The binder covered a patch of strands and loops on a DUF2147 domain-containing protein, where the strands presented several tyrosines and a loop carried a phenylalanine, a tryptophan and a proline.

Target sequence: MRWLLAAFLLTAAPAQAAPSYIVGTWFGHGQPEDKSSIYIDRMRADGTWQGEYRACSKGKSSGDQIQTGRWKLDGDILTLGVETVGGQFWPRTDTYKMLAHSATAQKYLSIGRNFVYTPQRVADDFKMPSCELTS

The binder, a 121-residue nanobody, began as: QVQLVESGGGLVQAGGSLRLSCAASGRISSNRNDGWFRQAPGKEREFVAVVNWGSGSTDYAHSVKGRFTISRDNAKNTVYLQMNSLKPEDTAVYYCAVLEFPDPGLAKEYWGQGTQVTVSS

Folding the sequences together gives this model.
Amino acid sequence: MRWLLAAFLLTAAPAQAAPSYIVGTWFGHGQPEDKSSIYIDRMRADGTWQGEYRACSKGKSSGDQIQTGRWKLDGDILTLGVETVGGQFWPRTDTYKMLAHSATAQKYLSIGRNFVYTPQRVADDFKMPSCELTS
Amino acid sequence: QVQLVESGGGLVQAGGSLRLSCAASGRISSNRNDGWFRQAPGKEREFVAVVNWGSGSTDYAHSVKGRFTISRDNAKNTVYLQMNSLKPEDTAVYYCAVLEFPDPGLAKEYWGQGTQVTVSS
């Protein structure tokens, strides 16, 4: 009597792409005309994104906002698919050209606004700093 | 100081068409999205359509895709919603809205007063 081999389906786990360098939390300053603004971008490995923004004026916050959505990086082109702004569904696409990166910093061009940003990598539990610390 | 004024609402039979207009006044950056939202009685306000002012890129709620078209006239600072093949479930107050977005930075919203659209069966 032949022993029936139970076919063990050894499904190879799908090869996981190495995490993108962009995964993590980044802290930076806003555009030149709003350079008292500060932001945190939380880029998650599952392709979700959260942006936290604080406007600072004379060392005090004059407004805070959270935006949410998804990110995709194709070569050096980062696409943010923004989904919510302050809790309201507002779909838009923002596009950036990634110019340079290291373990602790990145540099990117906002294509639509023609500005270059240089945020720093921070810990994933980094909290938005007070405006006094950024003045 | 920014004001948004909707017009073109009204009563229409199912299968009919309406064109909404939203004229903006005051200073608004070209770094913005112009959009239409709607709210039916007893429901939350929902997204309908959006256009990026700079690129002209558009997006639509699934329920209106293929029937509604958003467009803009940059010279008149005006956005339009062409609504075709209207259904009773399209009955709502329609709001135009503008999202100004510095990048990165706080986005700022402006809302119109709304215009009623009623679709009779």

All structures and binding changes described here were computed from modelled interfaces rather than measured. Numbering is sequential along each chain and follows no antibody scheme.

The binder's F37, V50, A97 and L99 gathered around target W90, while its CDR3 loop reached across target Y39, Y53 and Y117. Each step was made on the best design so far, called the baseline, and compared with it.

Step 1 was D103N/P104L/G105S/L106N, in CDR3. Binder P104 had rested on target G30, Y39 and Y117, and L106 on a patch including target Y53 and A55; the other two made only glancing contact. With these replacements, engagement was predicted to be severely impaired. N103 and L104 now met target Y96, while N106 kept only target Y53. Lost hydrophobic packing was a plausible cause, though no single replacement could be blamed.

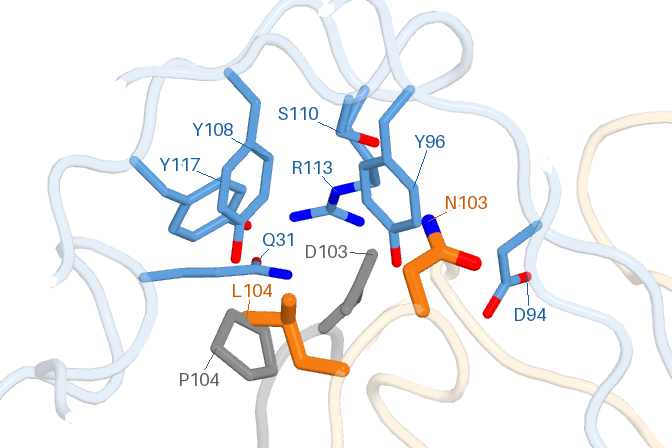
P104L and D103N near target Y96, R113 and Y117, with old side chains gray, new ones orange and target residues blue. Throughout, dashed lines are the polar contacts of just the one model drawn; the text goes by what most predictions agree on, which may be fewer bonds.

Step 2, L99W/E109F, replaced a leucine lying against target V85 and W90 and a glutamate hydrogen-bonded to that tryptophan. The variant was predicted to underperform the baseline by far. It could not be placed reliably on the target, perhaps because the added aromatic rings crowded the same spot.

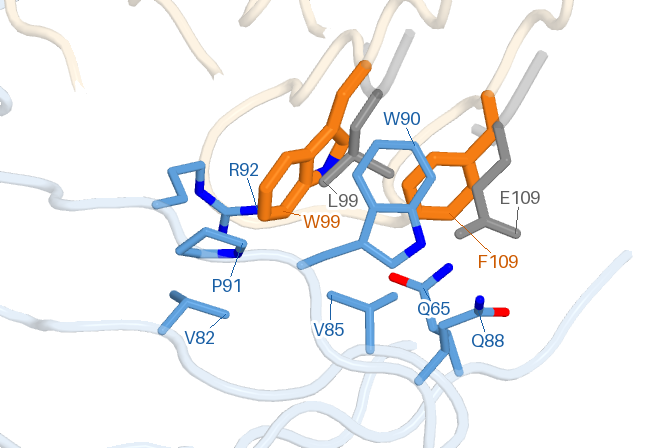
L99W and E109F near target V85, W90 and R92.

Step 3 was N31I/N33Y/V98A/F101L. Binder N33 had engaged target W90 and P91, and F101 target R92 and R113, while N31 and V98 were peripheral. The binder ended up with about the same predicted affinity, and the baseline stood. Y33 and L101 both lay against target R92, and Y33 hydrogen-bonded to the target T93 backbone, so new contacts may have offset lost ones.

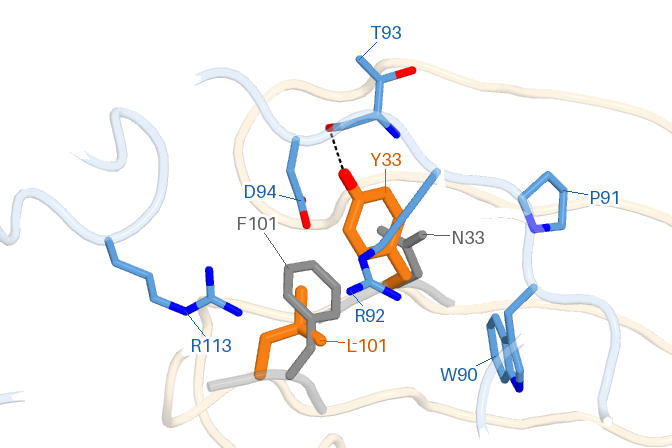
N33Y and F101L near target W90, R92 and T93.

Step 4, V50L/G105P, altered a CDR2 valine touching target W90 and a glycine skimming target Y53, Q65 and Q67. The binder was expected to bind much less tightly. L50 shifted to target P91, P105 met target Y53, and binder F101 lost its backbone hydrogen bond to target R113. Proline may have restricted the loop, or the longer leucine may have fitted poorly.

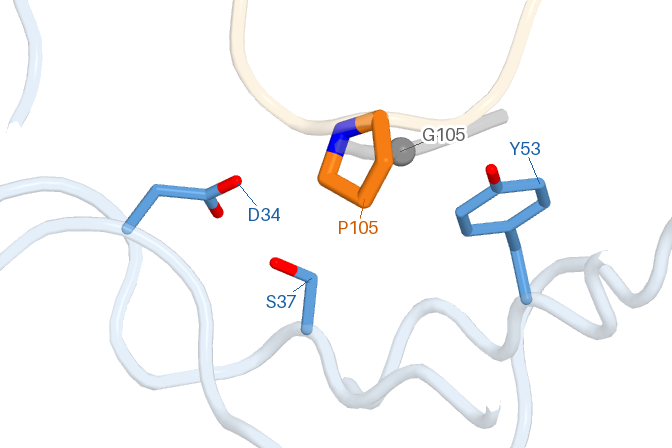
G105P near target D34, S37 and Y53.

Step 5 concerned P104G/E109S, which removed the proline resting on target G30, Y39 and Y117 and the glutamate bonded to target W90. The pair helped predicted binding and entered the baseline. The G104 backbone hydrogen-bonded to target S37, whereas S109 had no lasting partner. Freedom from the proline ring may have let the loop settle better, although neither replacement was tested alone.

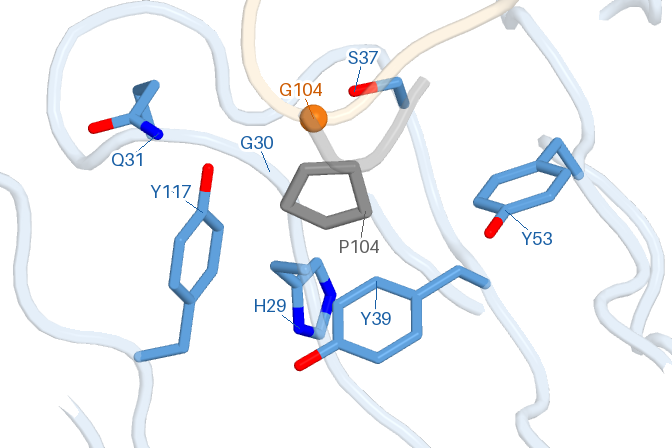
P104G near target S37, Y39 and Y117.

Step 6, L99V/L106R, changed the leucines covering target V85 and W90 and the target patch around Y53 and A55. Modelled engagement was greatly impaired, and no dependable bound arrangement emerged. Shortening one leucine and exchanging the other for a long, charged side chain may have weakened both hydrophobic footholds.

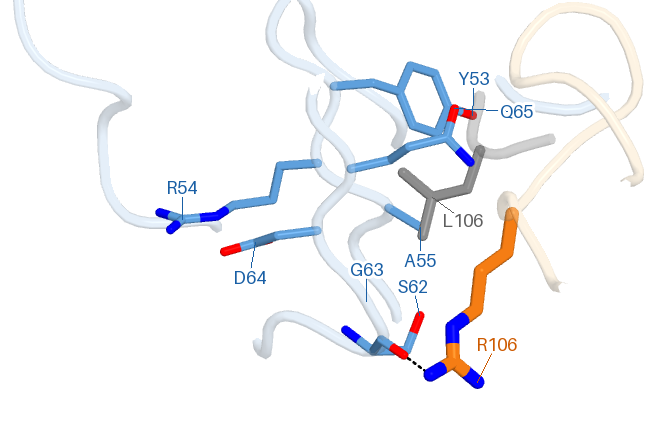
L106R near target Y53, A55 and Q65.

Step 7 was E100L/A107V. Binder E100 had no regular partner on the target, and the A107 backbone hydrogen-bonded to target Q65. The variant was predicted to underperform the baseline. V107 kept that bond and added contact with target V85, but binder D103 lost a salt bridge to target R113, which may have outweighed the extra packing.

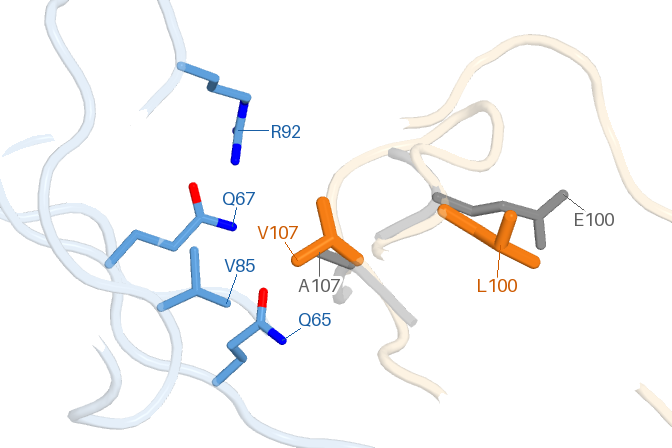
A107V and E100L with target Q65, V85 and R92.

Step 8 was N33L/A97F/P102E/G105L. Binder N33 and A97 had touched target W90, the P102 backbone had bonded to target R113, and G105 had grazed target S37. The binder ended up with far worse predicted binding and no trustworthy placement. Large side chains at the small positions 97 and 105 might have obstructed the fit.

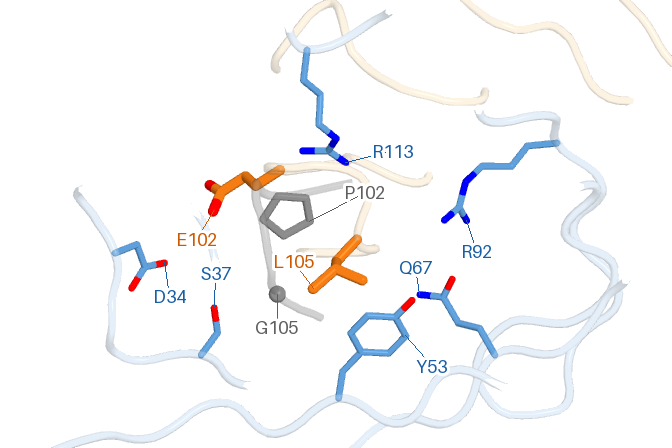
G105L and P102E, laid onto the earlier design's pose, near target S37, Y53 and R113.

Step 9 was G54N/L99Q/P102I/A107V. Binder G54 had no steady partner, L99 lay on target V85 and W90, and the P102 and A107 backbones bonded to target R113 and Q65, respectively. The variant was expected to bind more tightly, and all four replacements were carried forward. Q99 stayed against target W90 while hydrogen-bonding to target R92, and binder D103 gained hydrogen bonds to target S37. These polar gains may have outweighed the loosening of binder N33 and V50 from the tryptophan and the lost bond at position 102.

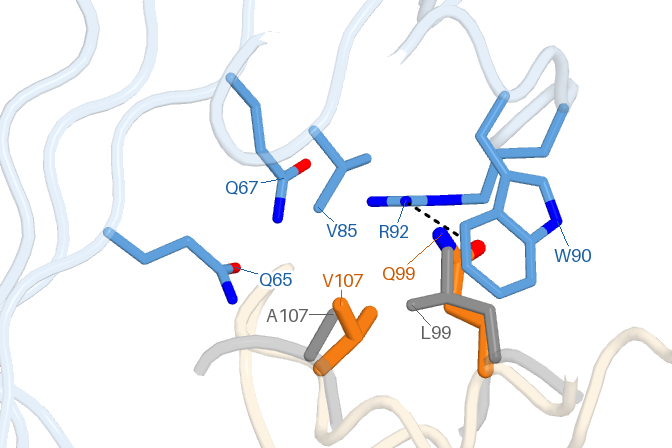
L99Q and A107V near target Q65, W90 and R92.

Step 10, D103T/G104A, replaced an aspartate hydrogen-bonded to target S37 and a glycine whose backbone bonded to target R113 and Y117. It left predicted binding about the same, so the baseline stayed. T103 lost the aspartate's bonds, while A104 added packing against target Y39 and Y117; the effects may have cancelled.

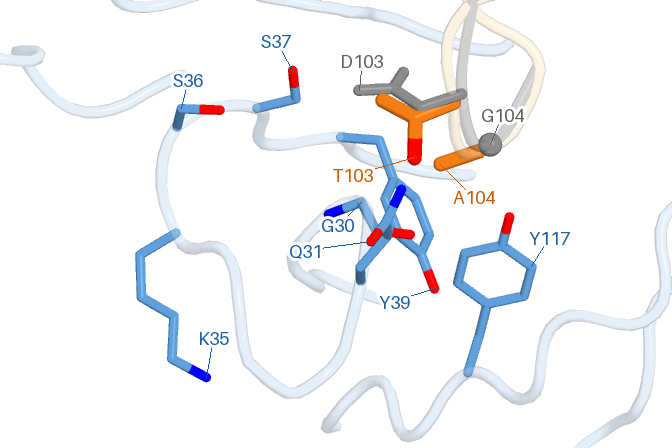
D103T and G104A near target S37, Y39 and Y117.

Step 11 was V98A/Q99D. The valine had only brushed target W90, whereas the glutamine lay against it and bonded to target R92. Engagement was predicted to be sharply impaired. D99 still touched the tryptophan but missed the arginine despite their opposite charges, probably being too short and leaving its charge poorly compensated.

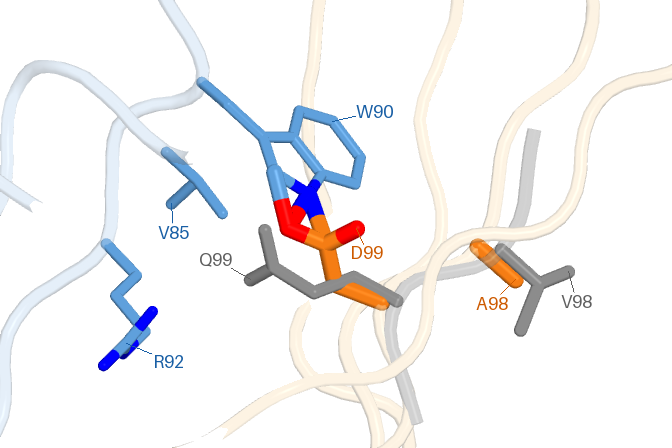
Q99D and V98A near target V85, W90 and R92.

Step 12, Q99L/G104P/V107A/S109E, restored four starting residues. Binder Q99 had bonded to target R92, G104 to target R113 and Y117, and V107 to target Q65, while S109 grazed target W90. The variant fell far below the baseline in predicted binding. Several original contacts returned, but the hydrogen bonds at 99 and 104 vanished, as did one from binder G105 to target R92. Proline, which is rigid and lacks a backbone NH, may have disturbed this network.

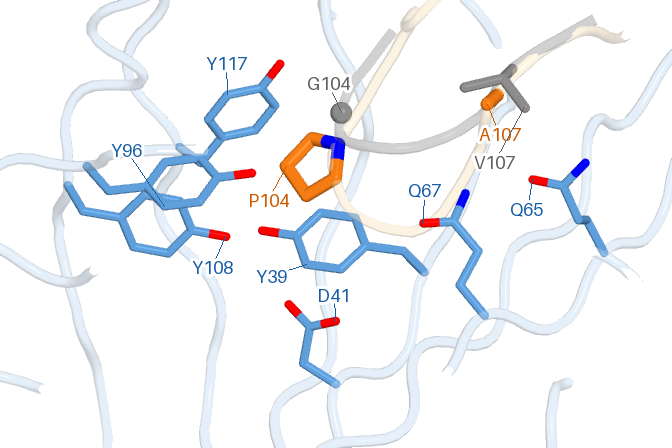
G104P and V107A near target Y39, Q65 and Y117.

Step 13, V107H/S109Y, put rings in place of the valine backbone-bonded to target Q65 and the serine at the edge of target W90. The binder ended up far weaker in the prediction. No reliable complex was available to explain this, though excess bulk was a reasonable guess.

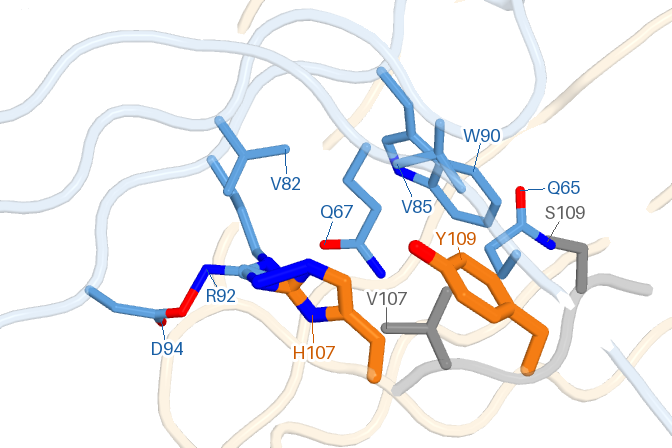
V107H and S109Y near target Q65, V85 and W90.

Step 14 was R32D/G104V. Binder R32 had made no lasting target contact, and G104 had held target R113 and Y117 through its backbone alone. The variant was expected to bind more tightly and became the baseline. V104 nestled among target Y39, Y53 and Y117, with backbone hydrogen bonds to target Y96 and Y117. Binder N33 gained bonds to target W90 and P91, and F101 moved onto target F115, although D103 lost its bonds to target S37. Valine plausibly filled space between the tyrosines, but an indirect effect of D32, itself without a steady partner, could not be excluded.

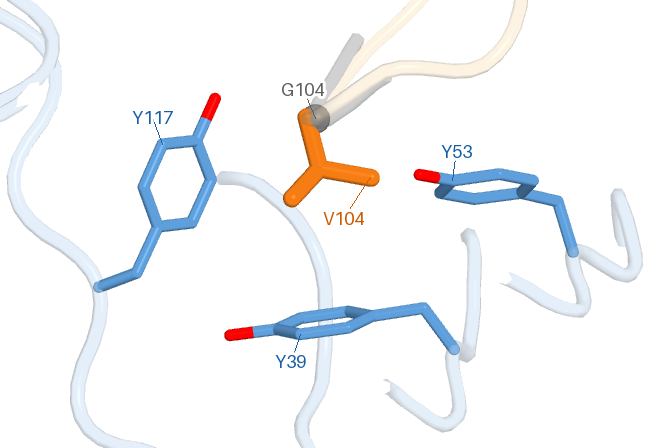
G104V near target Y39, Y53 and Y117.

Step 15 concerned V50Q/L106Y. The valine had lightly touched target W90 and P91, and the leucine had covered target Y53, A55 and Q65. The pair hurt predicted binding. Y106 covered the same residues, while Q50 hydrogen-bonded to target W90 and P91 as binder N33 lost its bonds to them. Glutamine seemed merely to displace an existing partner.

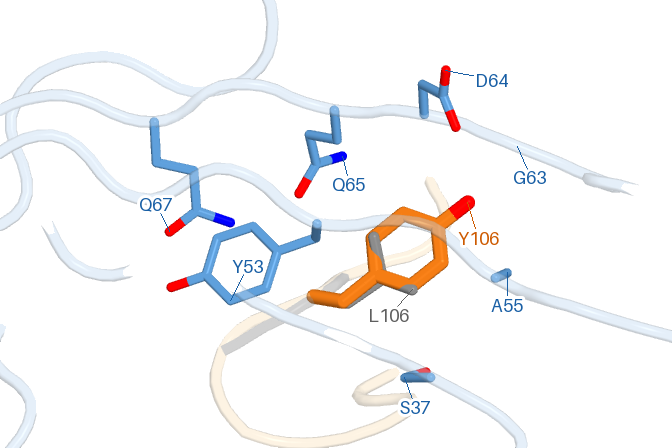
L106Y near target Y53, A55 and Q65.

Step 16 was N33V/A97W/D103Y/V107N. Binder N33 and A97 had contacted target W90, D103 had bonded to target Q31 and Y117, and V107 to target Q65. Computed engagement was heavily impaired, and the binder's position became uncertain. As in step 8, an aromatic residue at 97 may have crowded the target's tryptophan, although the removal of polar side chains could also have mattered.

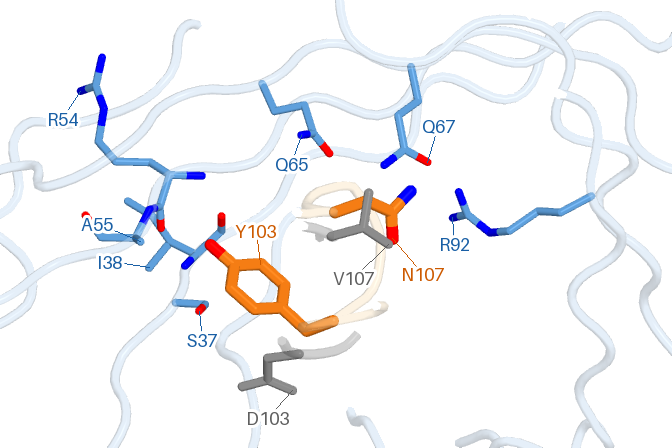
D103Y and V107N, laid onto the earlier design's pose, near target S37, Q65 and Q67.

Step 17 was N31I/Q99L/D103E/V104P. Binder N31 had grazed target R113, Q99 lay on target W90, D103 bonded to target Q31 and Y117, and V104 sat among the target's tyrosines. The variant was predicted to underperform the baseline by a wide margin. P104 lost the backbone hydrogen bonds and the contact with target Y39 and Y53, while the longer E103 approached target D34. Poorer packing and repulsion between like charges probably outweighed a new salt bridge from binder D32 to target R92.

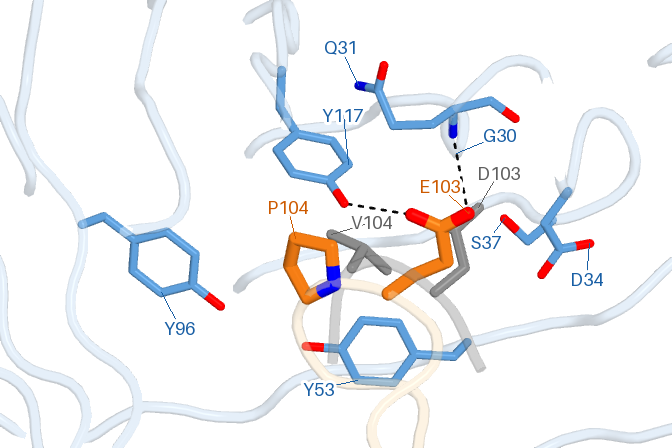
D103E and V104P near target D34, Y96 and Y117.

The best design was that of step 14, predicted to bind far better than the start. It carried R32D/G54N/L99Q/P102I/P104V/A107V/E109S, and its interface was modelled with confidence.

Final sequence: QVQLVESGGGLVQAGGSLRLSCAASGRISSNDNDGWFRQAPGKEREFVAVVNWNSGSTDYAHSVKGRFTISRDNAKNTVYLQMNSLKPEDTAVYYCAVQEFIDVGLVKSYWGQGTQVTVSS

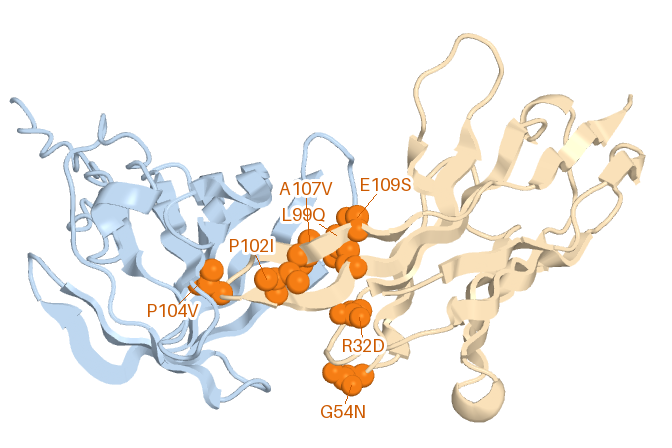
The whole final complex, with the target pale blue, the binder pale orange and side chains that differ from the start as orange spheres.

The predictions favored a binder that held two regions of this target. Around target W90, they favored framework aromatics F37, F47 and W111 against the loop, small residues at 97 and 109, a glutamine at 99 and a hydrogen-bonding residue such as asparagine at 33. Across the strands, they favored a short polar residue at 103, a compact hydrophobic valine at 104 among the target's tyrosines, glycine at 105 and leucine at 106. The backbone mattered too, with binder 104 bonding to target Y96 and Y117, 105 to target Q67 and R92, and 107 to target Q65.

They disfavored designs with aromatic bulk at binder 97, 99, 107 or 109, proline at 104 or 105, aspartate at 99, glutamate at 103 or a polar replacement for L106. Because every step combined replacements, these preferences were inferences from combinations rather than isolated effects.